# Fitting a nanobody to the protein component of ribonuclease P

The surface this nanobody covered on the bacterial ribonuclease P protein component consisted of one face of a helix, the strands beside it and the adjoining loops. It offered aliphatic side chains to lie against, an exposed stretch of backbone to pair with, and several basic residues around them.

Target sequence: MHNLKTDSDFSFKKENRIKSKNAFQIVYKTGRSVVDSMSVMYVLANDEKNIKIGFAVGKKMGNAVVRNRVKRLMREVFRHRRSELKDSIHIIWVARKKLIAADIYTYDRIFMRLAKRAGILK

Starting nanobody: QVQLQESGGGLVQAGGSLRLSCAASGRTSGIKLMGWFRQAPGTEREFVAAIIVESGSTYYADSVKGRFTISIDKAKNTVYLQMNSLKPEDTAVYYCAAVVRVGFDNPKIYWGQGTQVTVSS

Predicted starting complex, target first:
Amino acid sequence: MHNLKTDSDFSFKKENRIKSKNAFQIVYKTGRSVVDSMSVMYVLANDEKNIKIGFAVGKKMGNAVVRNRVKRLMREVFRHRRSELKDSIHIIWVARKKLIAADIYTYDRIFMRLAKRAGILK
Amino acid sequence: QVQLQESGGGLVQAGGSLRLSCAASGRTSGIKLMGWFRQAPGTEREFVAAIIVESGSTYYADSVKGRFTISIDKAKNTVYLQMNSLKPEDTAVYYCAAVVRVGFDNPKIYWGQGTQVTVSS
């Protein structure tokens, strides 16, 4: 799920991913958190004129099939909503247990609510 | 609003040591964290070390634990990276970073221009 080239921006590109485990820790330690019962969002601003996002789904959330499904849904929401976000940000979106059984529409609603609270919507 | 100036890079033989410095200037009162990242050609920038200004808590990448030490002089707004037992794989441009929060805005990361470290075998 990467390298789709469209100007419509439904794609999720490799450069949008936070790849280093230690980069996650910087965002966790210093980013602003916004929280609800289903997930947590951490945001850190930068000057790089891009959006980078990481998805965290803890091992206690379930087996690999469950965790991969949760990450896939989170990536789909980000891909769909990317054009509505300010650039120059690092985001970590952390799933909580209640998110496991939720449908894609719930993922989308929670993402947008937390993004609004974090002040990262255009 | 914050400028970062690195110094101390250079060429050193494997097993040697270098000390990097990074001075912060501008609106420094909101700095929450200072740290170091590095980037070798053809790779992504990777975390090296960080220090939380208020608590003094330090964090290190696994690849540098036991060899590198981060410290801060709060009065000078300057962070240091003591790099011992250097290896050729430590060769990279080292970037200073600072995370700054003022008021209710989201914290923002600032970067220096980088200083080259080259470790010869």
């Amino acid at each position: 799920m990467h390298n789709l080239k469209t100007d419509s921006d439904f794609s999720f590109k490799k450069e949008n991913r936070i790849k280093s485990k230690n980069a996650f820790q910087i965002v966790y330690k210093t980013g602003r958190s916004v929280v609800d019962s289903m997930s947590v969002m951490y945001v850190l601003a930068n000057d790089e004129k891009n959006i980078k996002i990481g998805f965290a789904v803890g091992k206690k959330m379930g087996n690999a099939v469950v965790r991969n499904r949760v990450k896939r849904l989170m990536r789909e929401v980000f891909r769909h909503r990317r054009s509505e976000l300010k650039d120059s940000i690092h985001i970590i979106w952390v799933a909580r247990k209640k998110l496991i059984a939720a449908d894609i529409y719930t993922y989308d609603r929670i993402f947008m609510r937390l993004a609004k609270r974090a002040g990262i919507l255009k | 609003q914050v400028q970062l100036q690195e110094s101390g890079g250079g060429l050193v033989q494997a097993g040697g040591s270098l000390r990097l410095s990074c001075a912060a200037s501008g609106r420094t009162s909101g700095i929450k964290l200072m740290g170091w990242f590095r980037q070798a050609p053809g790779t992504e920038r990777e975390f090296v070390a960080a220090i939380i200004v208020e608590s003094g808590s330090t964090y290190y990448a696994d690849s540098v634990k036991g060899r590198f030490t981060i410290s801060i002089d709060k009065a000078k707004n300057t962070v240091y990276l003591q790099m011992n037992s250097l290896k050729p794989e430590d060769t990279a441009v080292y970037y200073c970073a600072a995370v700054v929060r003022v008021g209710f805005d989201n914290p923002k990361i600032y970067w220096g221009q980088g200083t080259q470290v080259t470790v010869s075998s």

All structures and effects on binding described here were computed, and none was measured. Residues are numbered sequentially along each chain, without an antibody numbering scheme.

In the starting model, the nanobody's L33, F37, F47 and Y59 lay along the target helix, which carries N22, I26, K29 and T30. In CDR3, V99 bridged target T30 and L44, while residues 106 to 109 followed the strand containing target A45. Each round modified the template, meaning the best design up to that point.

## 1. I109M

The CDR3 substitution I109M ranked better than the starting design and became the template. Isoleucine had rested against target L44 and N46 while its backbone hydrogen-bonded to that of A45. Methionine kept the hydrogen bond but gave up that packing, so the immediate contacts did not explain the gain. Later models placed it against target I26, suggesting that the flexible, unbranched chain could reach across to the helix.

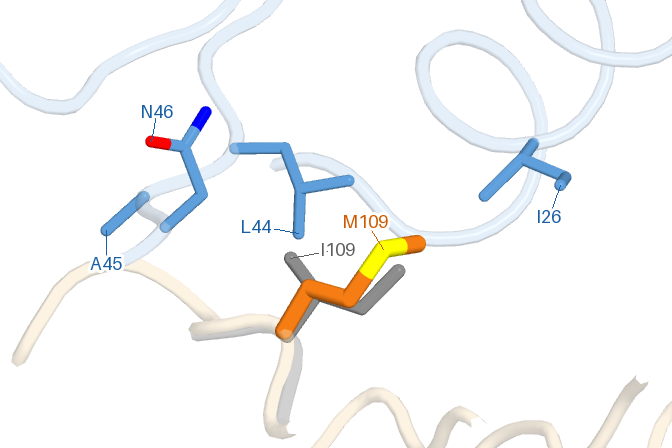
I109M, with the old side chain in gray, the new one in orange, and target I26, L44, A45 and N46 in blue. Each close-up shows one of several predicted models, with close polar atoms joined by dashes; some don't hold up in repeat predictions, and the text doesn't count them.

## 2. Y59H

With Y59H in CDR2, predicted affinity fell sharply, and the template kept its tyrosine. That residue had only grazed target N22 and K29, yet the histidine variant could not be placed reliably on the target. Such light contacts hardly account for so large a loss, though a smaller, more polar ring may suit this helix face poorly.

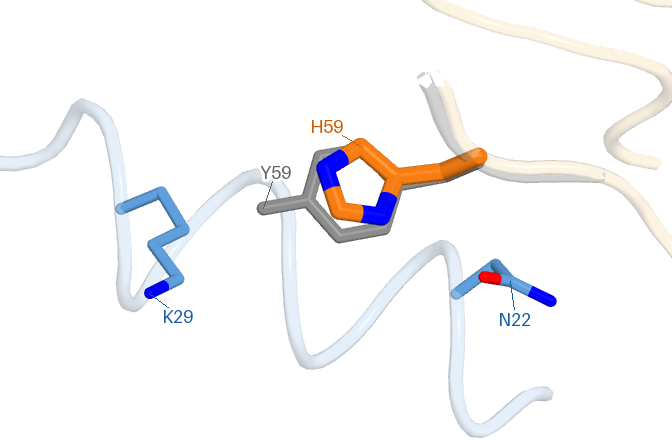
Y59H laid onto the earlier design's pose, beside target N22 and K29.

## 3. I52L

Also in CDR2, I52L raised predicted affinity and was carried forward. Both isomers made only glancing contact with target K29 and T30, so no new interaction accounted for the result. Moving the branch point away from the backbone may have eased the fit beside the aliphatic stem of K29, against which leucine settled in later models.

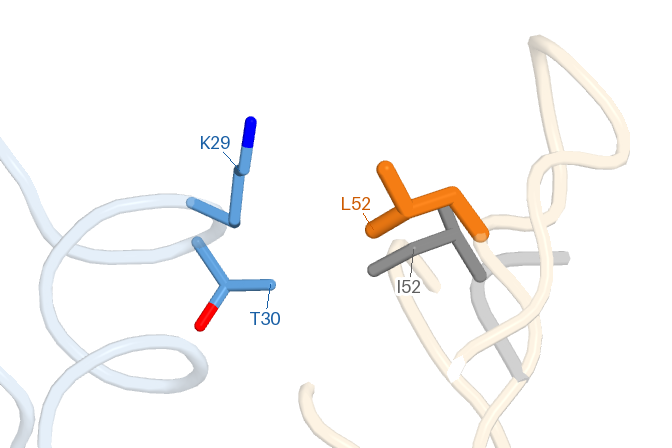
I52L beside target K29 and T30.

## 4. N106Y/M109R

The CDR3 pair N106Y/M109R ranked far worse and was discarded. In the template, N106 had touched target V43 and hydrogen-bonded to the backbone of A118, while M109 met target I26 and paired with the backbone of A45. The variant had no dependable binding geometry. A bulky ring at 106 or a positive charge at 109 could each have disturbed this segment, but their effects could not be separated.

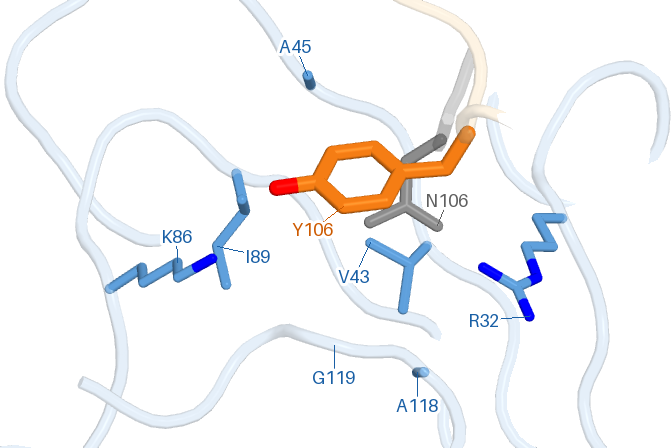
N106Y among target residues including R32, V43, A45 and A118.

## 5. Y59F/F104N

Predicted affinity rose with Y59F/F104N, and both substitutions entered the template. Where tyrosine 59 had merely brushed target K29, phenylalanine lay against both I26 and K29. At CDR3 position 104, the old and new residues alike only skimmed target R32. Losing the hydroxyl plausibly let the ring at 59 sit closer to the nonpolar part of the helix, although neither substitution was tested alone and the credit belongs to the pair.

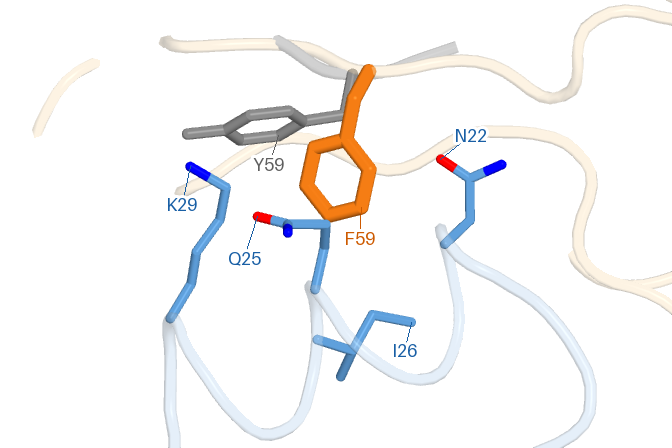
Y59F with target N22, Q25, I26 and K29.

## 6. V99E

V99E, near the start of CDR3, ranked far worse, so valine stayed. It had fitted between T30 on the target helix and L44 on the strand, whereas the glutamate variant yielded no trustworthy model of the complex. A carboxylate there would probably have to shed water without finding a compensating charge.

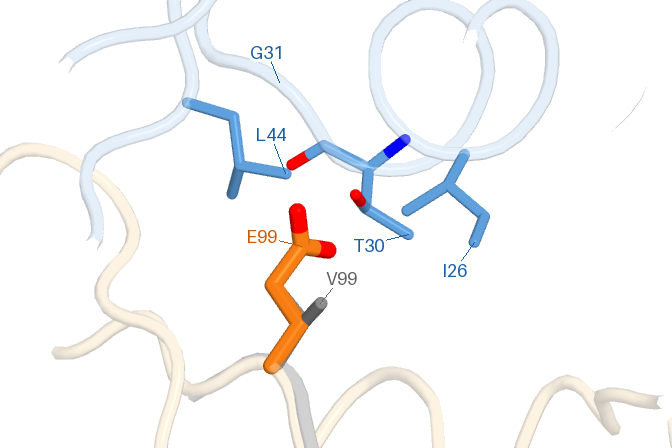
V99E laid onto the earlier design's pose, with target I26, T30, G31 and L44.

## 7. L33T

The CDR1 substitution L33T brought a large fall in predicted affinity and was dropped. Leucine had spanned target I26 and T30, a helical turn apart, and with threonine the nanobody's placement became uncertain. The shorter, more polar side chain was presumably unable to cover the same patch.

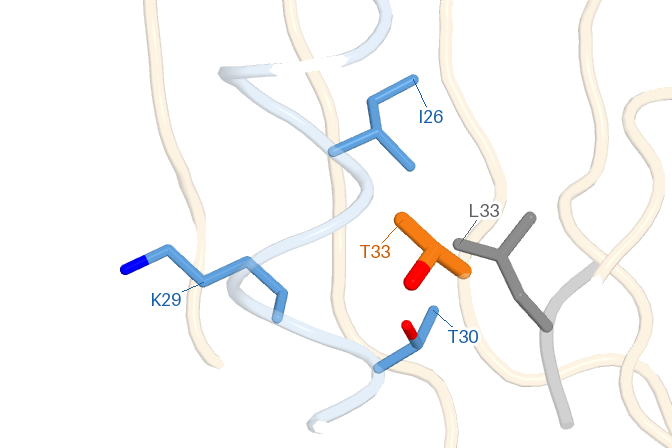
L33T facing target I26, K29 and T30.

## 8. N106L

N106L ranked better and was adopted. Asparagine had touched target V43 and, in this template, hydrogen-bonded to R32 and the backbone of A118. Leucine exchanged those bonds for nonpolar contact across target R32, V43 and A45. Nearby, the backbone of nanobody N104 gained a hydrogen bond to target R32, and nanobody P107 reached target T30. The site appeared to favor a medium-sized hydrophobic side chain, which may also have helped seat the surrounding loop.

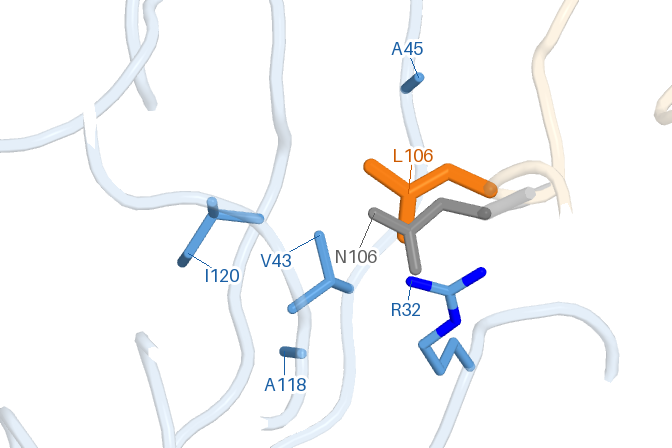
N106L with target R32, V43, A45, A118 and I120.

## 9. L33Y

Predicted affinity fell with L33Y, leaving the template unchanged. Tyrosine still covered target I26 and T30, but nanobody K32 lost contact with T30, and framework residue F47 with I26. The larger ring seemed to hold its neighbors away from the helix. Taken with the threonine result, this pointed to leucine being about the size that the space allows.

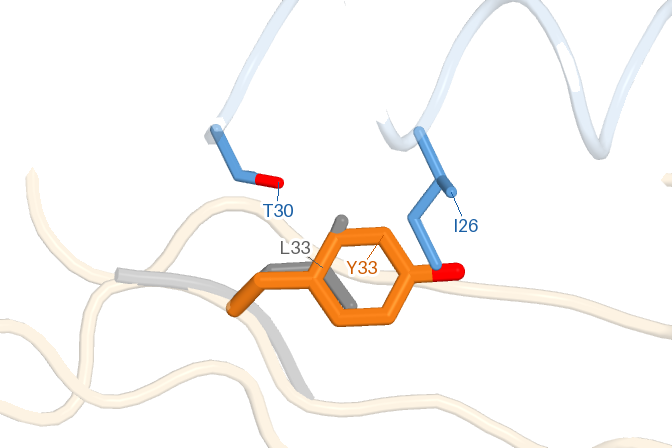
L33Y against target I26 and T30.

## 10. L52R

The L52R variant ranked far worse and was set aside. Like leucine, arginine lay against target K29, and it even added a hydrogen bond to that residue's backbone. In CDR1, however, K32 parted from target T30 and L33 from target I26. The new bond apparently could not repay that lost packing, and placing a positive charge beside a lysine may have added to the cost.

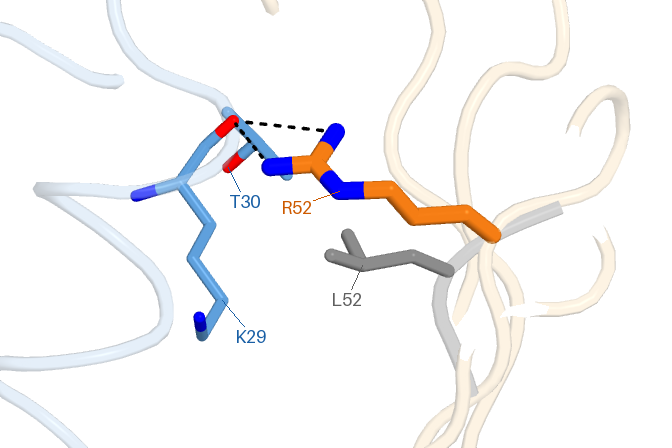
L52R next to target K29 and T30.

## 11. P107R

In CDR3, P107R lowered predicted affinity, and proline was retained. Arginine preserved proline's contacts with target G31 and R32 and its backbone pairing with A45, while replacing the packing against T30 with a hydrogen bond to its backbone. Nanobody D105 also gained a salt bridge to target R32. Against that, nanobody N104 lost its backbone bond to R32, and L106 withdrew from target R32 and V43. Proline's rigidity may have been holding the loop in a shape that seated L106.

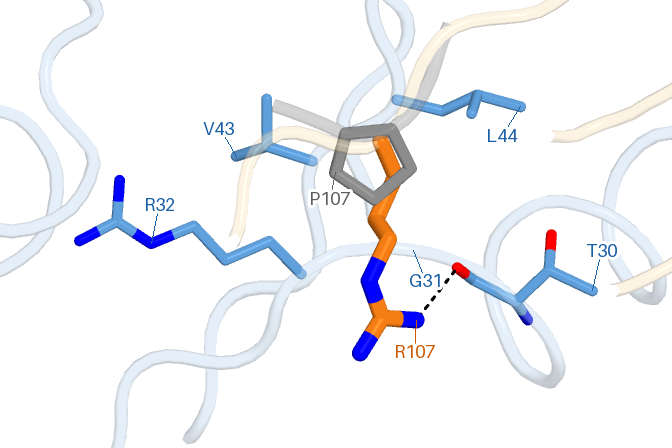
P107R with target T30, G31, R32, V43 and L44.

## 12. V99I

V99I ranked far worse than the template and went no further. Isoleucine touched target T30 and L44 just as valine had, but nanobody K32 lost target T30 and nanobody M109 lost target I26. One extra carbon may have been enough to wedge the surfaces apart. Since glutamate had also fared badly, this position appeared to have little room to spare.

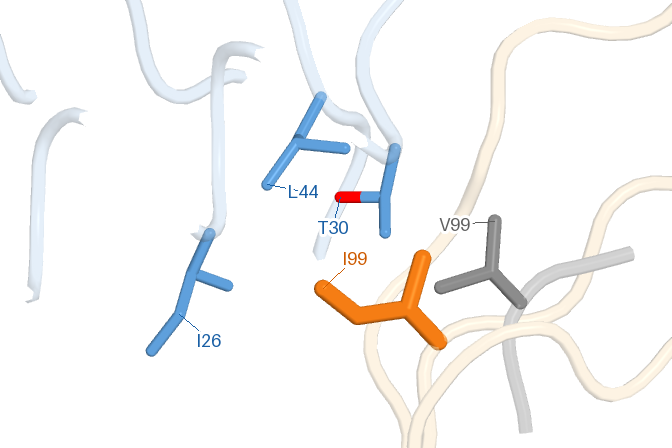
V99I among target I26, T30 and L44.

## 13. L106E

With L106E, predicted affinity fell steeply, so leucine remained. Glutamate formed a salt bridge with target R32 but surrendered leucine's packing against R32, V43 and A45, and nanobody N104 lost its backbone bond to R32. New contacts from the backbone of nanobody Y60 to target N22 and from nanobody P107 to target L44 did not compensate. Covering the nonpolar patch seemed to matter more than pairing with the adjacent charge.

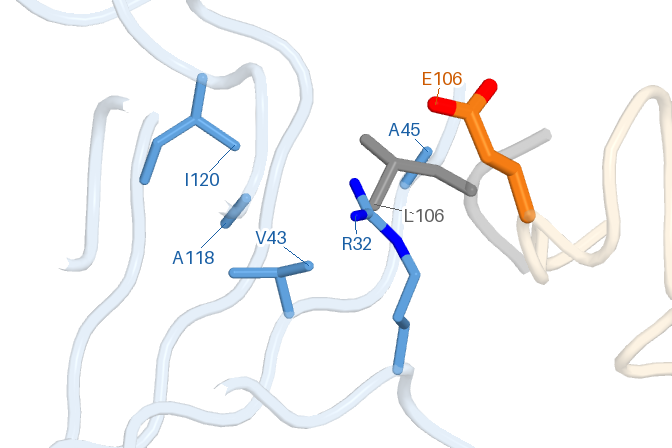
L106E beside target R32, V43, A45, A118 and I120.

## 14. V53W

The CDR2 substitution V53W ranked better and joined the template. Neither valine nor tryptophan made any persistent contact with the target, so the interface offered no explanation. An indirect effect on loop shape was possible, but nothing demonstrated it.

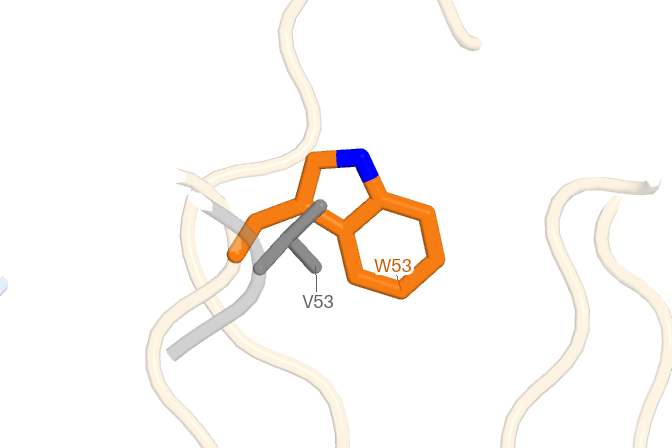
V53W, with no target residue close enough to be drawn.

## 15. L106Y

L106Y produced a large fall in predicted affinity and was not kept. Tyrosine maintained leucine's contacts with target R32, V43 and A45 and extended to I120, but the backbones of nanobody N104 and D105 both lost their hydrogen bonds to R32. The ring probably gained its reach by displacing the preceding part of the loop. This was consistent with round 4, though it did not establish the cause there.

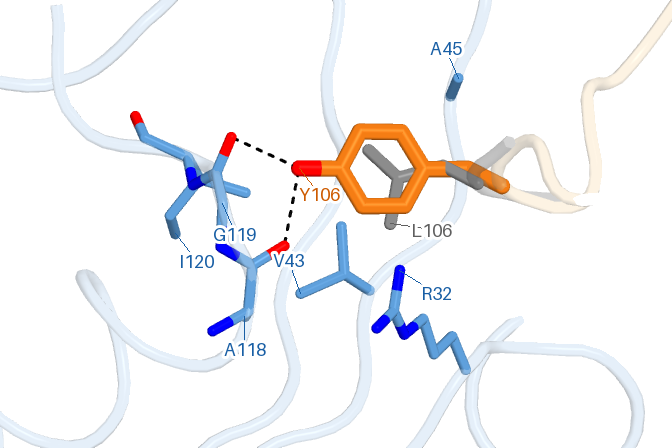
L106Y with target R32, V43, A45, A118, G119 and I120.

## The final design and what the target favors

The best design was the template from round 14, carrying I52L/V53W/Y59F/F104N/N106L/I109M. It ranked far better than the starting nanobody, and its interface was predicted with confidence.

Final nanobody: QVQLQESGGGLVQAGGSLRLSCAASGRTSGIKLMGWFRQAPGTEREFVAAILWESGSTFYADSVKGRFTISIDKAKNTVYLQMNSLKPEDTAVYYCAAVVRVGNDLPKMYWGQGTQVTVSS

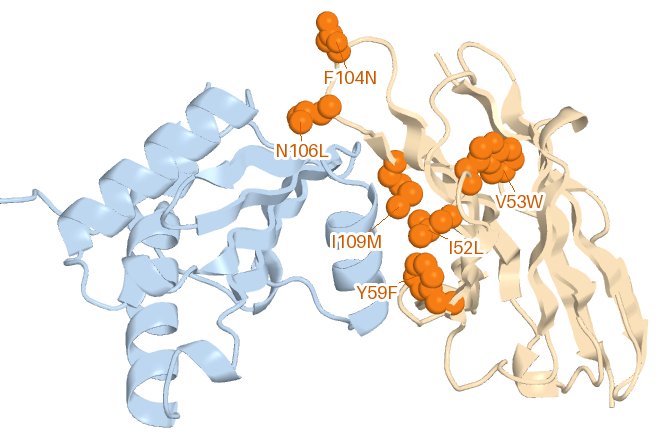
The whole final complex, with the target in pale blue, the nanobody in pale orange and the side chains that differ from the start as orange spheres.

Along the target helix, the predictions favored a closely fitted hydrophobic surface. Nanobody L33, F37, F47, F59 and M109 gathered around target I26, L52 lay against target K29, and V99 bridged target T30 and L44. Of the residues tried, leucine was preferred at 33 and 52, valine at 99 and methionine at 109. Phenylalanine at 59 was supported only in company with asparagine at 104, and tryptophan at 53 helped for no visible reason.

Along the strands, the predictions favored a CDR3 that kept its backbone hydrogen bonds, from N104 and D105 to target R32 and from P107 and M109 to target A45. Leucine at 106 and proline at 107 suited that arrangement best. Nanobody K108 formed a salt bridge with target D47 in both the starting and final models, although its contribution was never tested.

The models argued against new charges at nanobody positions 52, 99, 106 and 107, smaller polar residues at 33 and 59, and extra bulk at 33, 99 and 106. A new hydrogen bond or salt bridge repeatedly failed to offset the contacts lost around it, so the predictions favored side chains that filled their own space and left their neighbors seated.